# Designing a minibinder against a Mop domain-containing protein

The target was a Mop domain-containing protein from Cytophagia, or possibly one domain of it. Its binding site spanned strands, loops and helical residues, mixing nonpolar patches with charged side chains.

Target sequence: MNSFKAKISDIKTSGSFSLVSLNANGLKLKSIVIDTPETADYIQLNNEVNVIFKELEASIAIQANLPISLQNQISGDITDIQKGQLLARITLQTQVGPITSVITSGSADKLGLTVGQEVFALIKTNELMLSKE

Starting binder, 82 residues: SEQRLAAFETEAKAQDRMVDIALKNQNITRDDLLAQSRKAGIEVLREMKAGKFPNFKGSDQFAINIADSFVPLYQDAKKAEQ

Here is the predicted structure of the unmutated complex.
Amino acid sequence: MNSFKAKISDIKTSGSFSLVSLNANGLKLKSIVIDTPETADYIQLNNEVNVIFKELEASIAIQANLPISLQNQISGDITDIQKGQLLARITLQTQVGPITSVITSGSADKLGLTVGQEVFALIKTNELMLSKE
Amino acid sequence: SEQRLAAFETEAKAQDRMVDIALKNQNITRDDLLAQSRKAGIEVLREMKAGKFPNFKGSDQFAINIADSFVPLYQDAKKAEQ
């Protein structure tokens, strides 16, 4: 499980959903949550929250700023590759600390992933969870 | 809500351990991976209820369902590369 602190920089609410913009040490992220400022008091501008996502929901790109709909891109240097028969856990050092991504070992091979390489973790807005401090 | 957050964090931590089992045991059979993953899921659930989420209402069946979804995902992730 990946977790780090971020500050809420914008909130756009529609019905039971909010699109929350976050700033974590200059890293800009977005999360879609099934909460509003009225249903969850932690959803306030400038509040510090925990950002949480699963390592299995993080993809790896070897190029920055791909023209794709994924809004969360976290750049980092690979510090560890734990490789098994079918899965690989990739550890990145990022501006929000260590991040892990679990991909297939075949994908890691096809991308030519090595320790020290700069890569980008990609996470969908609906796969980022927020929690209060 | 607290129940939704507890379910999310329990699943995330359970999957972390199931990935650990898969990575540390290169020759593990599918049935052994499933059995160990079900145990790990229940252990994580109990740790979460003893710690961060004492009011979480998730059952042992919730934890078993995490493992049952993980083992096919492990196989399906390999197929998705093809």
């Amino acid at each position: 499980m990946n977790s780090f602190k971020a500050k809420i920089s914008d909130i756009k609410t529609s019905g039971s959903f909010s699109l929350v913009s976050l700033n974590a040490n200059g890293l800009k992220l977005k999360s879609i949550v099934i909460d509003t400022p009225e249903t969850a008091d932690y959803i306030q501008l400038n509040n510090e929250v925990n950002v949480i996502f699963k390592e299995l929901e993080a993809s790896i790109a070897i190029q920055a700023n791909l023209p794709i709909s994924l809004q969360n891109q976290i750049s980092g240097d690979i510090t560890d590759i734990q490789k098994g028969q079918l899965l690989a856990r990739i550890t990145l050092q990022t501006q929000v600390g260590p991040i892990t991504s679990v991909i297939t070992s075949g994908s890691a091979d096809k991308l030519g992933l090595t320790v020290g390489q700069e890569v980008f973790a990609l996470i969908k807005t609906n796969e980022l969870m927020l929690s209060k401090e | 809500s607290e129940q939704r957050l507890a379910a999310f964090e329990t699943e995330a931590k359970a999957q972390d351990r199931m990935v650990d089992i898969a990575l540390k045991n290169q020759n593990i059979t599918r049935d052994d991976l499933l059995a160990q993953s079900r145990k790990a899921g229940i252990e994580v659930l109990r740790e979460m209820k003893a710690g961060k989420f004492p009011n979480f209402k998730g059952s042992d069946q919730f934890a078993i369902n995490i493992a049952d979804s993980f083992v096919p995902l492990y196989q399906d992730a390999k197929k998705a590369e093809q």

The binder's first helix supplied most of the interface. Its Phe8 lay against target Ile52, Phe53, Lys54 and Met129, while its Glu11 and Asp20 formed salt bridges with target Lys54 and Arg89, respectively. The third helix reached target Leu56, Leu86, Leu87 and Thr104.

All structures and outcomes here reflect computed predictions, not laboratory measurements. Each variant was compared with the parent sequence, meaning the best design up to that point. Residues belong to the binder unless marked as the target's.

## 1. Positions 19 and 77

Leucine in place of Val19, with isoleucine in place of Ala77, was predicted to hurt binding severely. Val19 had rested against target Leu56, Arg89 and Val102, and Ala77 had grazed target Thr104. The variant could not be placed reliably on the target. Either larger side chain may have crowded the interface, and neither was kept.

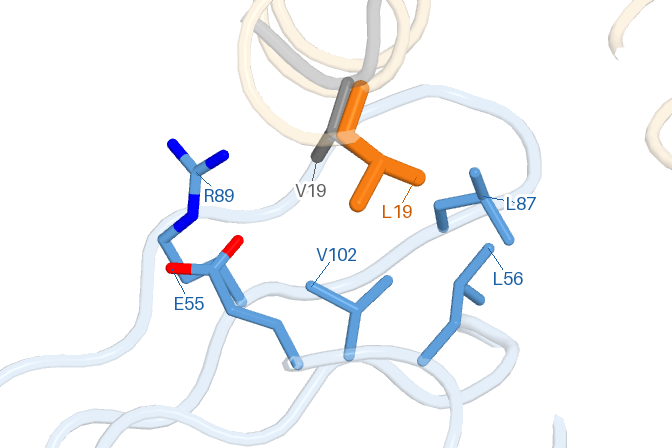
Leucine (orange) in place of Val19 (gray), with target residues including Leu56, Arg89 and Val102 (blue). Only one of the repeated predictions is pictured each time, with dashes for its possible hydrogen bonds; the discussion ignores those that don't recur across predictions.

## 2. Positions 22 and 75

Leucine in place of Ala22, with tyrosine in place of Gln75, raised predicted affinity. Neither original residue had a steady partner, whereas Leu22 met target Leu87 and Tyr75 met target Leu86. Nearby, Tyr74 left those leucines for target Leu56, and Arg4 gained a salt bridge to target Asp35. Covering the leucines with larger hydrophobic groups plausibly helped, although the mutations' shares could not be separated. This variant became the parent sequence.

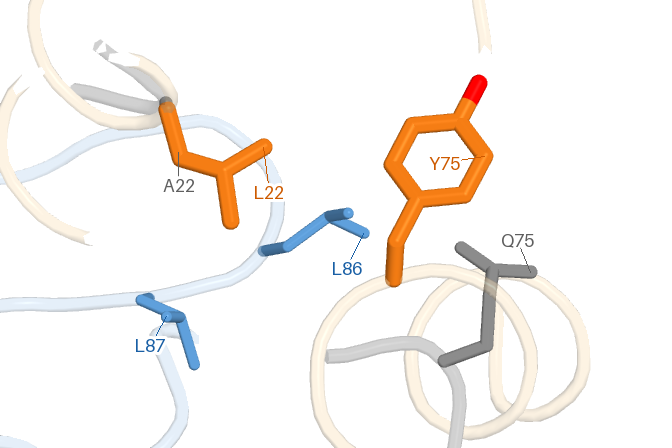
Leucine in place of Ala22 and tyrosine in place of Gln75, with target Leu86 and Leu87.

## 3. Position 60

Glutamate in place of Asp60, within the third helix, had a roughly neutral influence on modelled binding. The mutation preserved the charge, and neither side chain engaged the target. The parent sequence was retained.

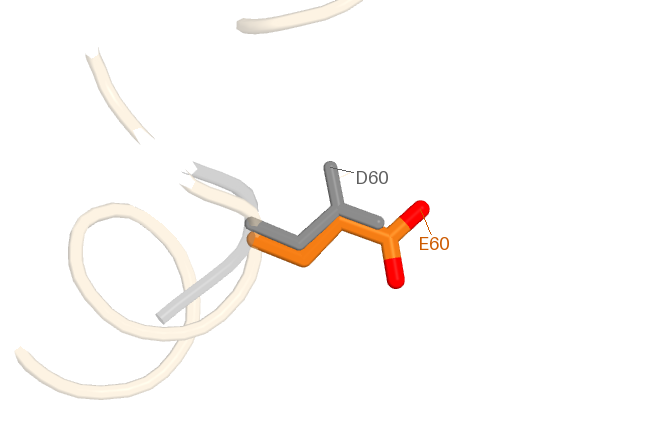
Glutamate in place of Asp60, with no target residue near enough to draw.

## 4. Position 49

When glutamine was put in place of Lys49, predicted binding stayed about level. This second-helix position made no steady target contact in either form, so its charge probably mattered little. Lysine was kept.

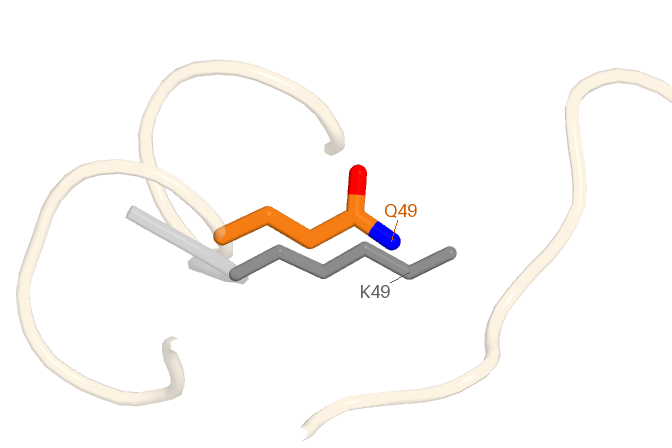
Glutamine in place of Lys49, with no target residue close enough to show.

## 5. Position 82

Lysine in place of the binder's Gln82 was about neutral for predicted binding. This terminal glutamine had hydrogen-bonded to the backbone of target Gln85, while lysine found no lasting partner. A bond at a flexible chain end may have been worth little. The parent sequence stood.

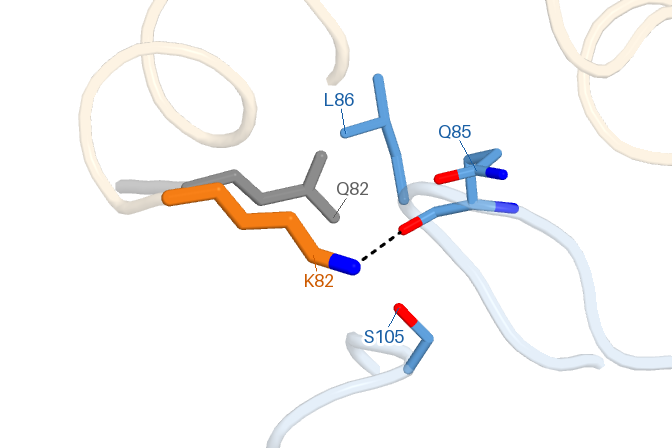
Lysine in place of binder Gln82, with target Gln85, Leu86 and Ser105.

## 6. Positions 13 and 33

Glycine in place of Lys13, with phenylalanine in place of Leu33, sharply lowered predicted affinity. Position 13 lost its contact with target Met1, while Phe33, in the second helix, reached target Leu86 and Leu87. The binder shifted, separating Glu9 from target Ile52 and Val19 from target Leu56. Glycine may have weakened the first helix, or phenylalanine may have drawn the binder aside. Both were discarded.

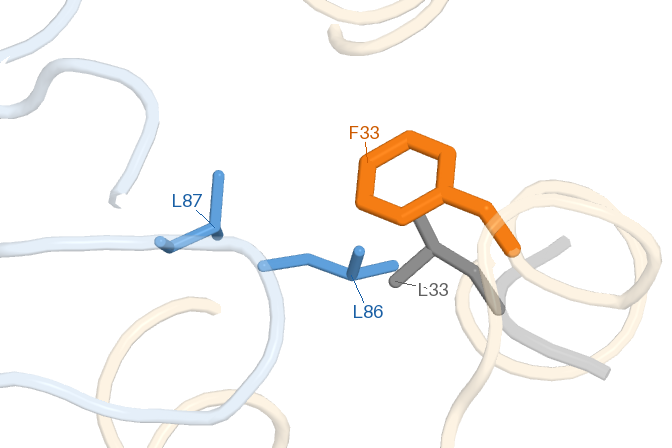
Phenylalanine in place of Leu33, with target Leu86 and Leu87 and the old binder laid onto the new pose.

## 7. Positions 9 and 11

Methionine in place of Glu9 and glutamine in place of Glu11, both within the binding region, had little influence on modelled binding. Met9 still lay against target Met1 and Ile52. Gln11 exchanged the salt bridge to target Lys54 for a hydrogen bond, suggesting that an uncharged polar partner could serve. Neither mutation was adopted.

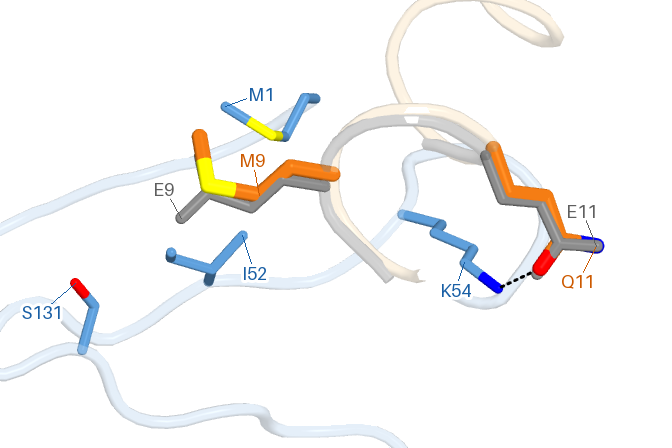
Methionine in place of Glu9 and glutamine in place of Glu11, with target Met1, Ile52 and Lys54.

## 8. Position 78

When valine was put in place of Lys78, predicted binding went up. Both side chains touched target Leu86 and Thr104 from the third helix, so new partners did not explain the gain. A compact nonpolar group may have fitted this uncharged patch better than a long, charged one. Val78 joined Leu22 and Tyr75 in the parent sequence.

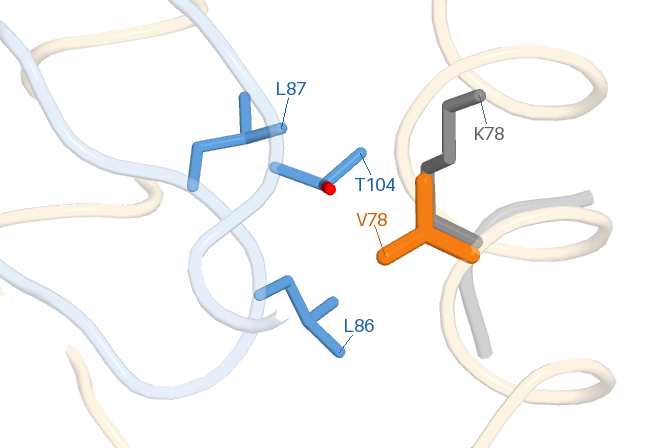
Valine in place of Lys78, with target Leu86, Leu87 and Thr104.

## 9. Position 27

Glutamine in place of Asn27 greatly hurt predicted binding. Asn27, in the loop after the first helix, had only brushed target Gln85, and glutamine made no steady contact. Elsewhere, Glu9, Lys13 and Val19 parted from target Ile52, Met1 and Leu56, respectively, while Ile28 and Leu33 met target Leu86. Asparagine, which was kept, may have shaped the loop and thereby positioned the helix.

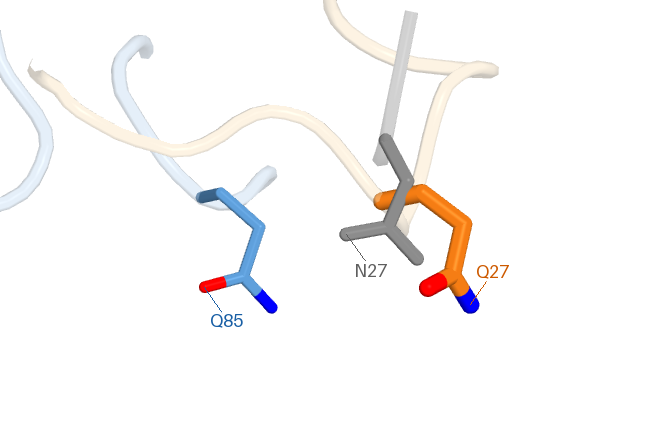
Glutamine in place of Asn27, with target Gln85.

## 10. Positions 12 and 22

Lysine in place of Ala12, with aspartate in place of Leu22, lowered expected affinity steeply. Ala12 had fitted against target Met1 and Lys54, and Leu22 against target Leu87, but the variant had no dependable bound arrangement. Lysine may have brought bulk and repulsion beside target Lys54, and aspartate would poorly match a leucine. Both were dropped.

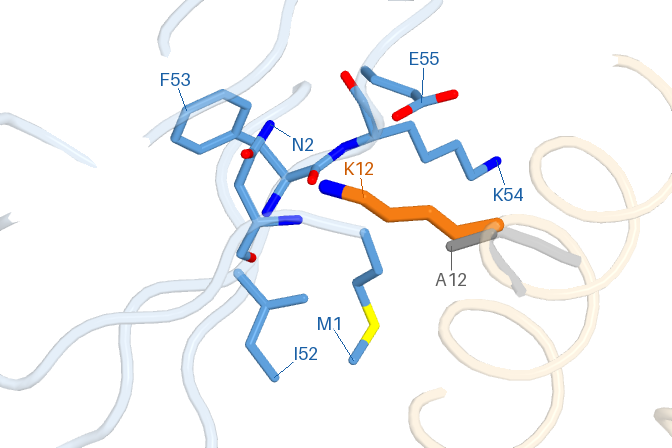
Lysine in place of Ala12, laid onto the earlier design's pose, with target residues including Met1, Lys54 and Glu55.

## 11. Positions 23 and 79

Threonine in place of Leu23 and valine in place of Lys79, within the binding region, strongly disfavored modelled binding. Leu23 had lain against the target's Gln82, Leu87 and Arg89. Threonine hydrogen-bonded to that glutamine but no longer reached the arginine, and Val79 lost lysine's contact with target Leu86. Glu9, Lys13 and Val19 again lost contacts. Either replacement may have been too short, and neither was kept.

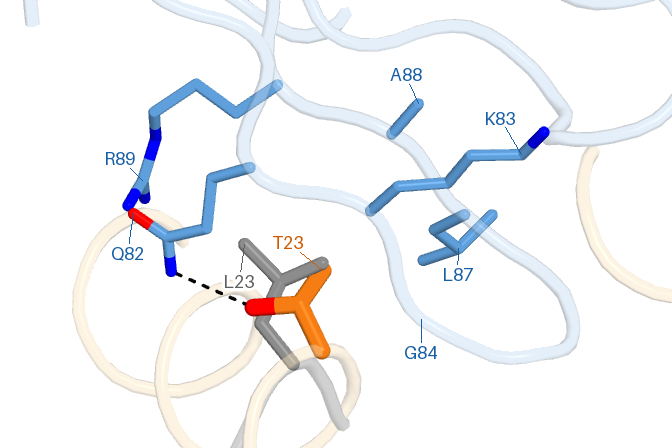
Threonine in place of Leu23, with the target's Gln82, Gly84, Leu87 and Arg89.

## 12. Positions 26 and 48

With proline in place of Gln26 and lysine in place of Met48, predicted binding hardly moved. In the loop, Pro26 leaned on target Gln85, giving up glutamine's hydrogen bond to that residue's backbone and its contact with target Gly84. Leu23 also lost touch with target Leu87, while position 48 remained outside the interface. These exchanges apparently cost little, and the parent sequence stood.

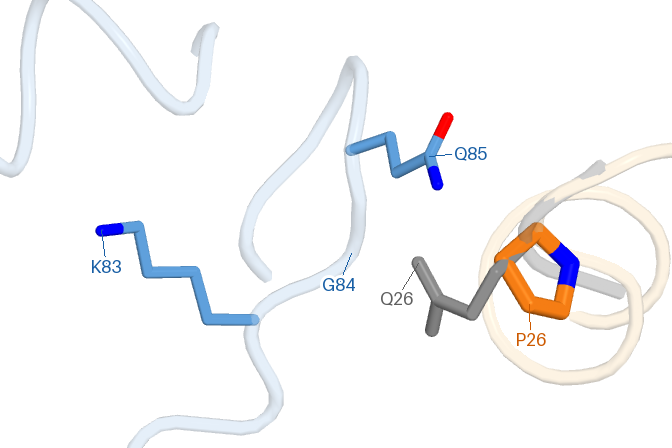
Proline in place of Gln26, with target Lys83, Gly84 and Gln85.

## 13. Positions 16 and 75

Glutamate in place of Asp16, with asparagine in place of Tyr75, was predicted to hurt binding badly. Glu16 preserved the hydrogen bonds to target Met1 and Arg89 and remained near the like charge of target Glu55. Asn75 lost contact with target Leu86, and the first helix again shed contacts. Losing the aromatic ring seemed the likelier cause, though the pair could not establish this. Both were discarded.

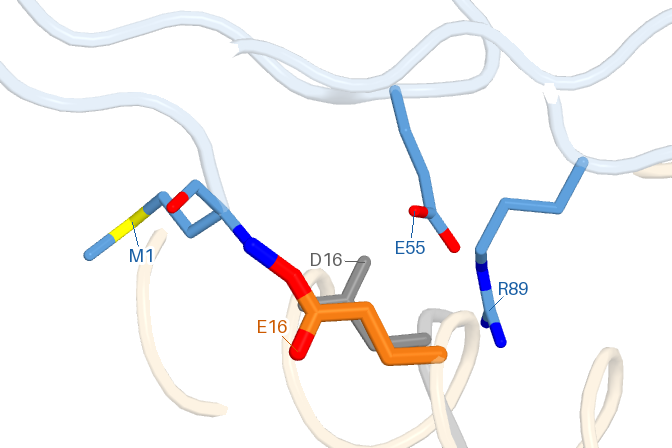
Glutamate in place of Asp16, with target Met1, Glu55 and Arg89.

## 14. Positions 11 and 23

Aspartate in place of Glu11, with glutamate in place of Leu23, greatly lowered computed affinity. Asp11 kept the salt bridge to target Lys54. Glu23 gained a salt bridge to target Arg89 and a hydrogen bond to its backbone, but surrendered leucine's packing. The polar bonds perhaps failed to repay the cost of drawing a charge out of water. The parent sequence was retained.

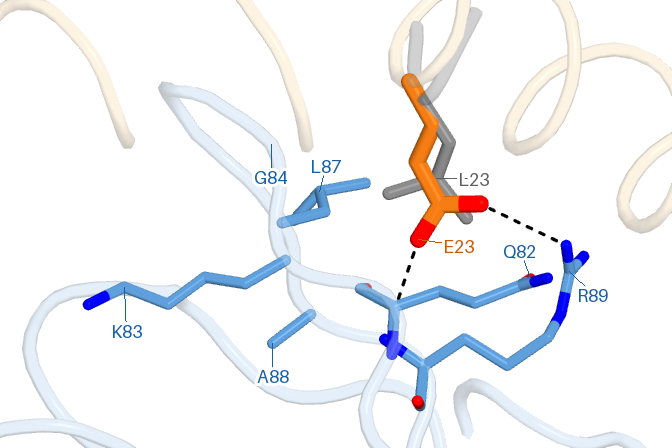
Glutamate in place of Leu23, with the target's Gln82, Leu87 and Arg89.

## 15. Position 27

Alanine in place of Asn27, at the edge of the binding region, strongly disfavored predicted binding. Both residues merely grazed target Gln85, so local contacts did not explain the result. The first helix lost the same contacts as it had with Gln27. That longer and shorter replacements behaved alike suggested a structural role for asparagine, which stayed.

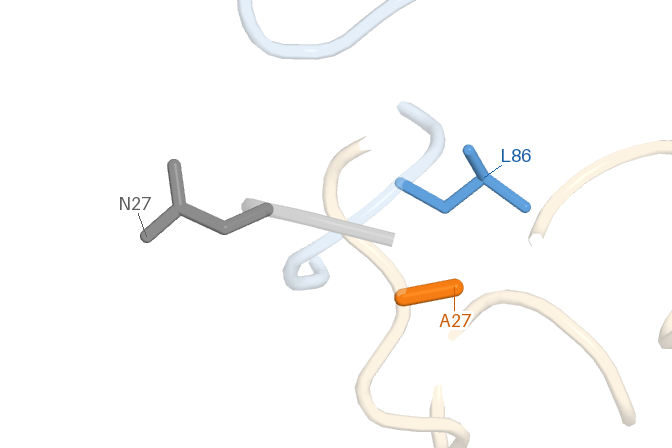
Alanine in place of Asn27, with target Leu86 and the old binder laid onto the new pose.

## 16. Position 16

When tyrosine was put in place of Asp16, modelled binding stayed about the same. Tyr16 lay against target Glu55 and Arg89 and kept the backbone hydrogen bond with the latter. The hydrogen bond to target Met1 disappeared, as did Ala12's contact with target Lys54. Relief of repulsion from target Glu55 may have offset these losses. Aspartate was kept.

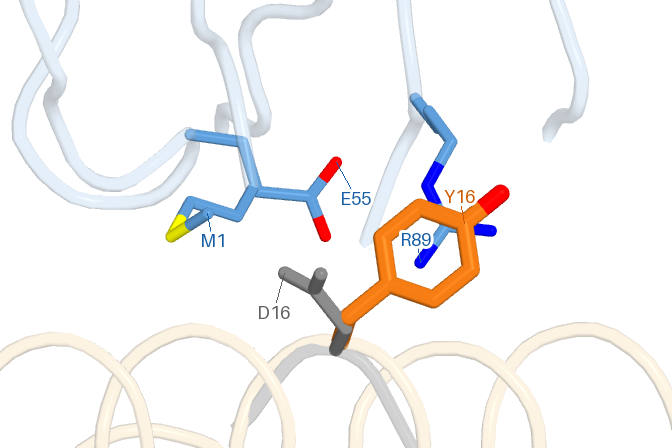
Tyrosine in place of Asp16, with target Met1, Glu55 and Arg89.

## 17. Position 75

Valine in place of Tyr75 severely hurt predicted binding. Valine scarcely reached target Leu86, against which the ring had rested, and binder Gln82 lost its hydrogen bond to target Gln85. This single mutation suggested that position 75 needed reach as well as nonpolar character, consistent with the variant containing Asn75. Tyrosine stayed.

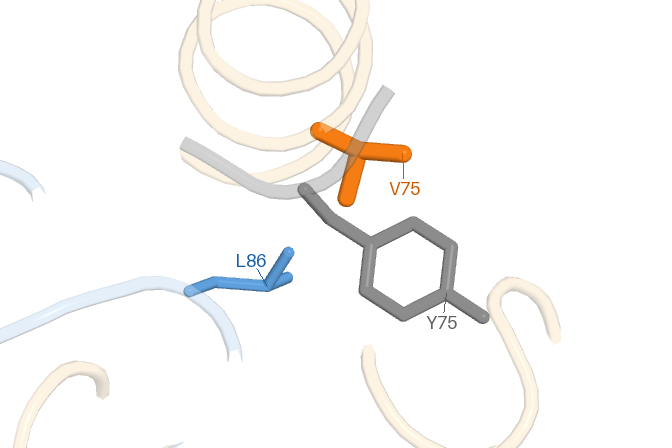
Valine in place of Tyr75, with target Leu86.

## 18. Positions 11 and 78

Phenylalanine in place of Glu11, with tyrosine in place of Val78, sharply lowered expected affinity. Phe11 still touched target Lys54 but offered neither a salt bridge nor a hydrogen bond. Tyr78 kept contact with target Thr104 but moved from target Leu86 to target Leu87. Either the lost polar pairing or the added bulk could have been responsible. Neither mutation was adopted.

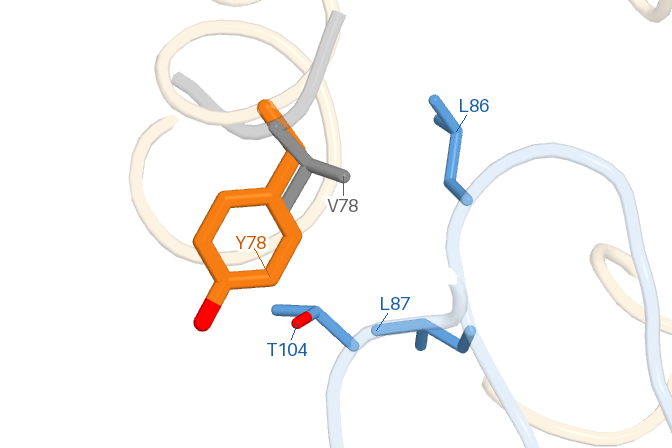
Tyrosine in place of Val78, with target Leu86, Leu87 and Thr104.

## The final design

The best design was variant 8, carrying Leu22, Tyr75 and Val78. Its predicted binding was far better than the starting binder's, and its interface was modelled with confidence.

Final sequence: SEQRLAAFETEAKAQDRMVDILLKNQNITRDDLLAQSRKAGIEVLREMKAGKFPNFKGSDQFAINIADSFVPLYYDAVKAEQ

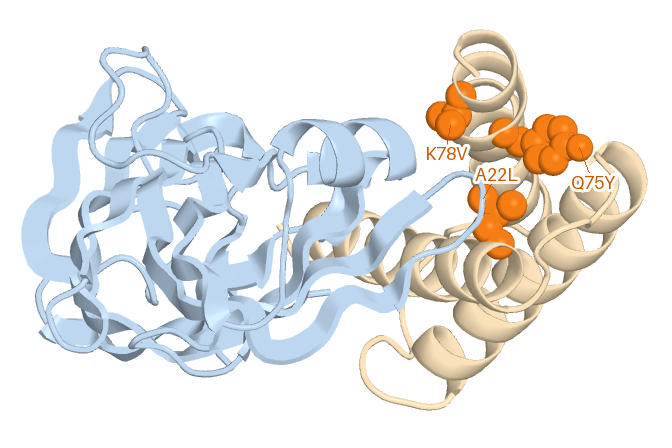
The final complex, with the target pale blue, the binder pale orange and side chains that differ from the start as orange spheres.

## What the target wanted from a binder

The predictions favored hydrophobic cover for target Leu86 and Leu87: leucine at binder position 22, a large ring at 75 and compact valine at 78. Valine at 75 was strongly disfavored.

They also favored a fully seated first helix, with nonpolar Phe8, Val19 and Leu23, small Ala12, a polar partner for target Lys54 at position 11, and Asn27 in the following loop. Phe8 and the salt-bridging Asp20 lay in the final interface but were never varied. Positions 9, 16, 26, 48, 49, 60 and 82 each tolerated a replacement without predicted gain.

The predictions argued against replacing Asn27. Less certainly, because the mutations came in pairs, they argued against extra bulk at 12, 19, 33, 77 or 78, glycine at 13, phenylalanine at 11, valine at 79, and polar or acidic residues at 22 and 23. New contacts around the target's leucines did not compensate when the first helix lost its hold on target Met1, Ile52 and Leu56.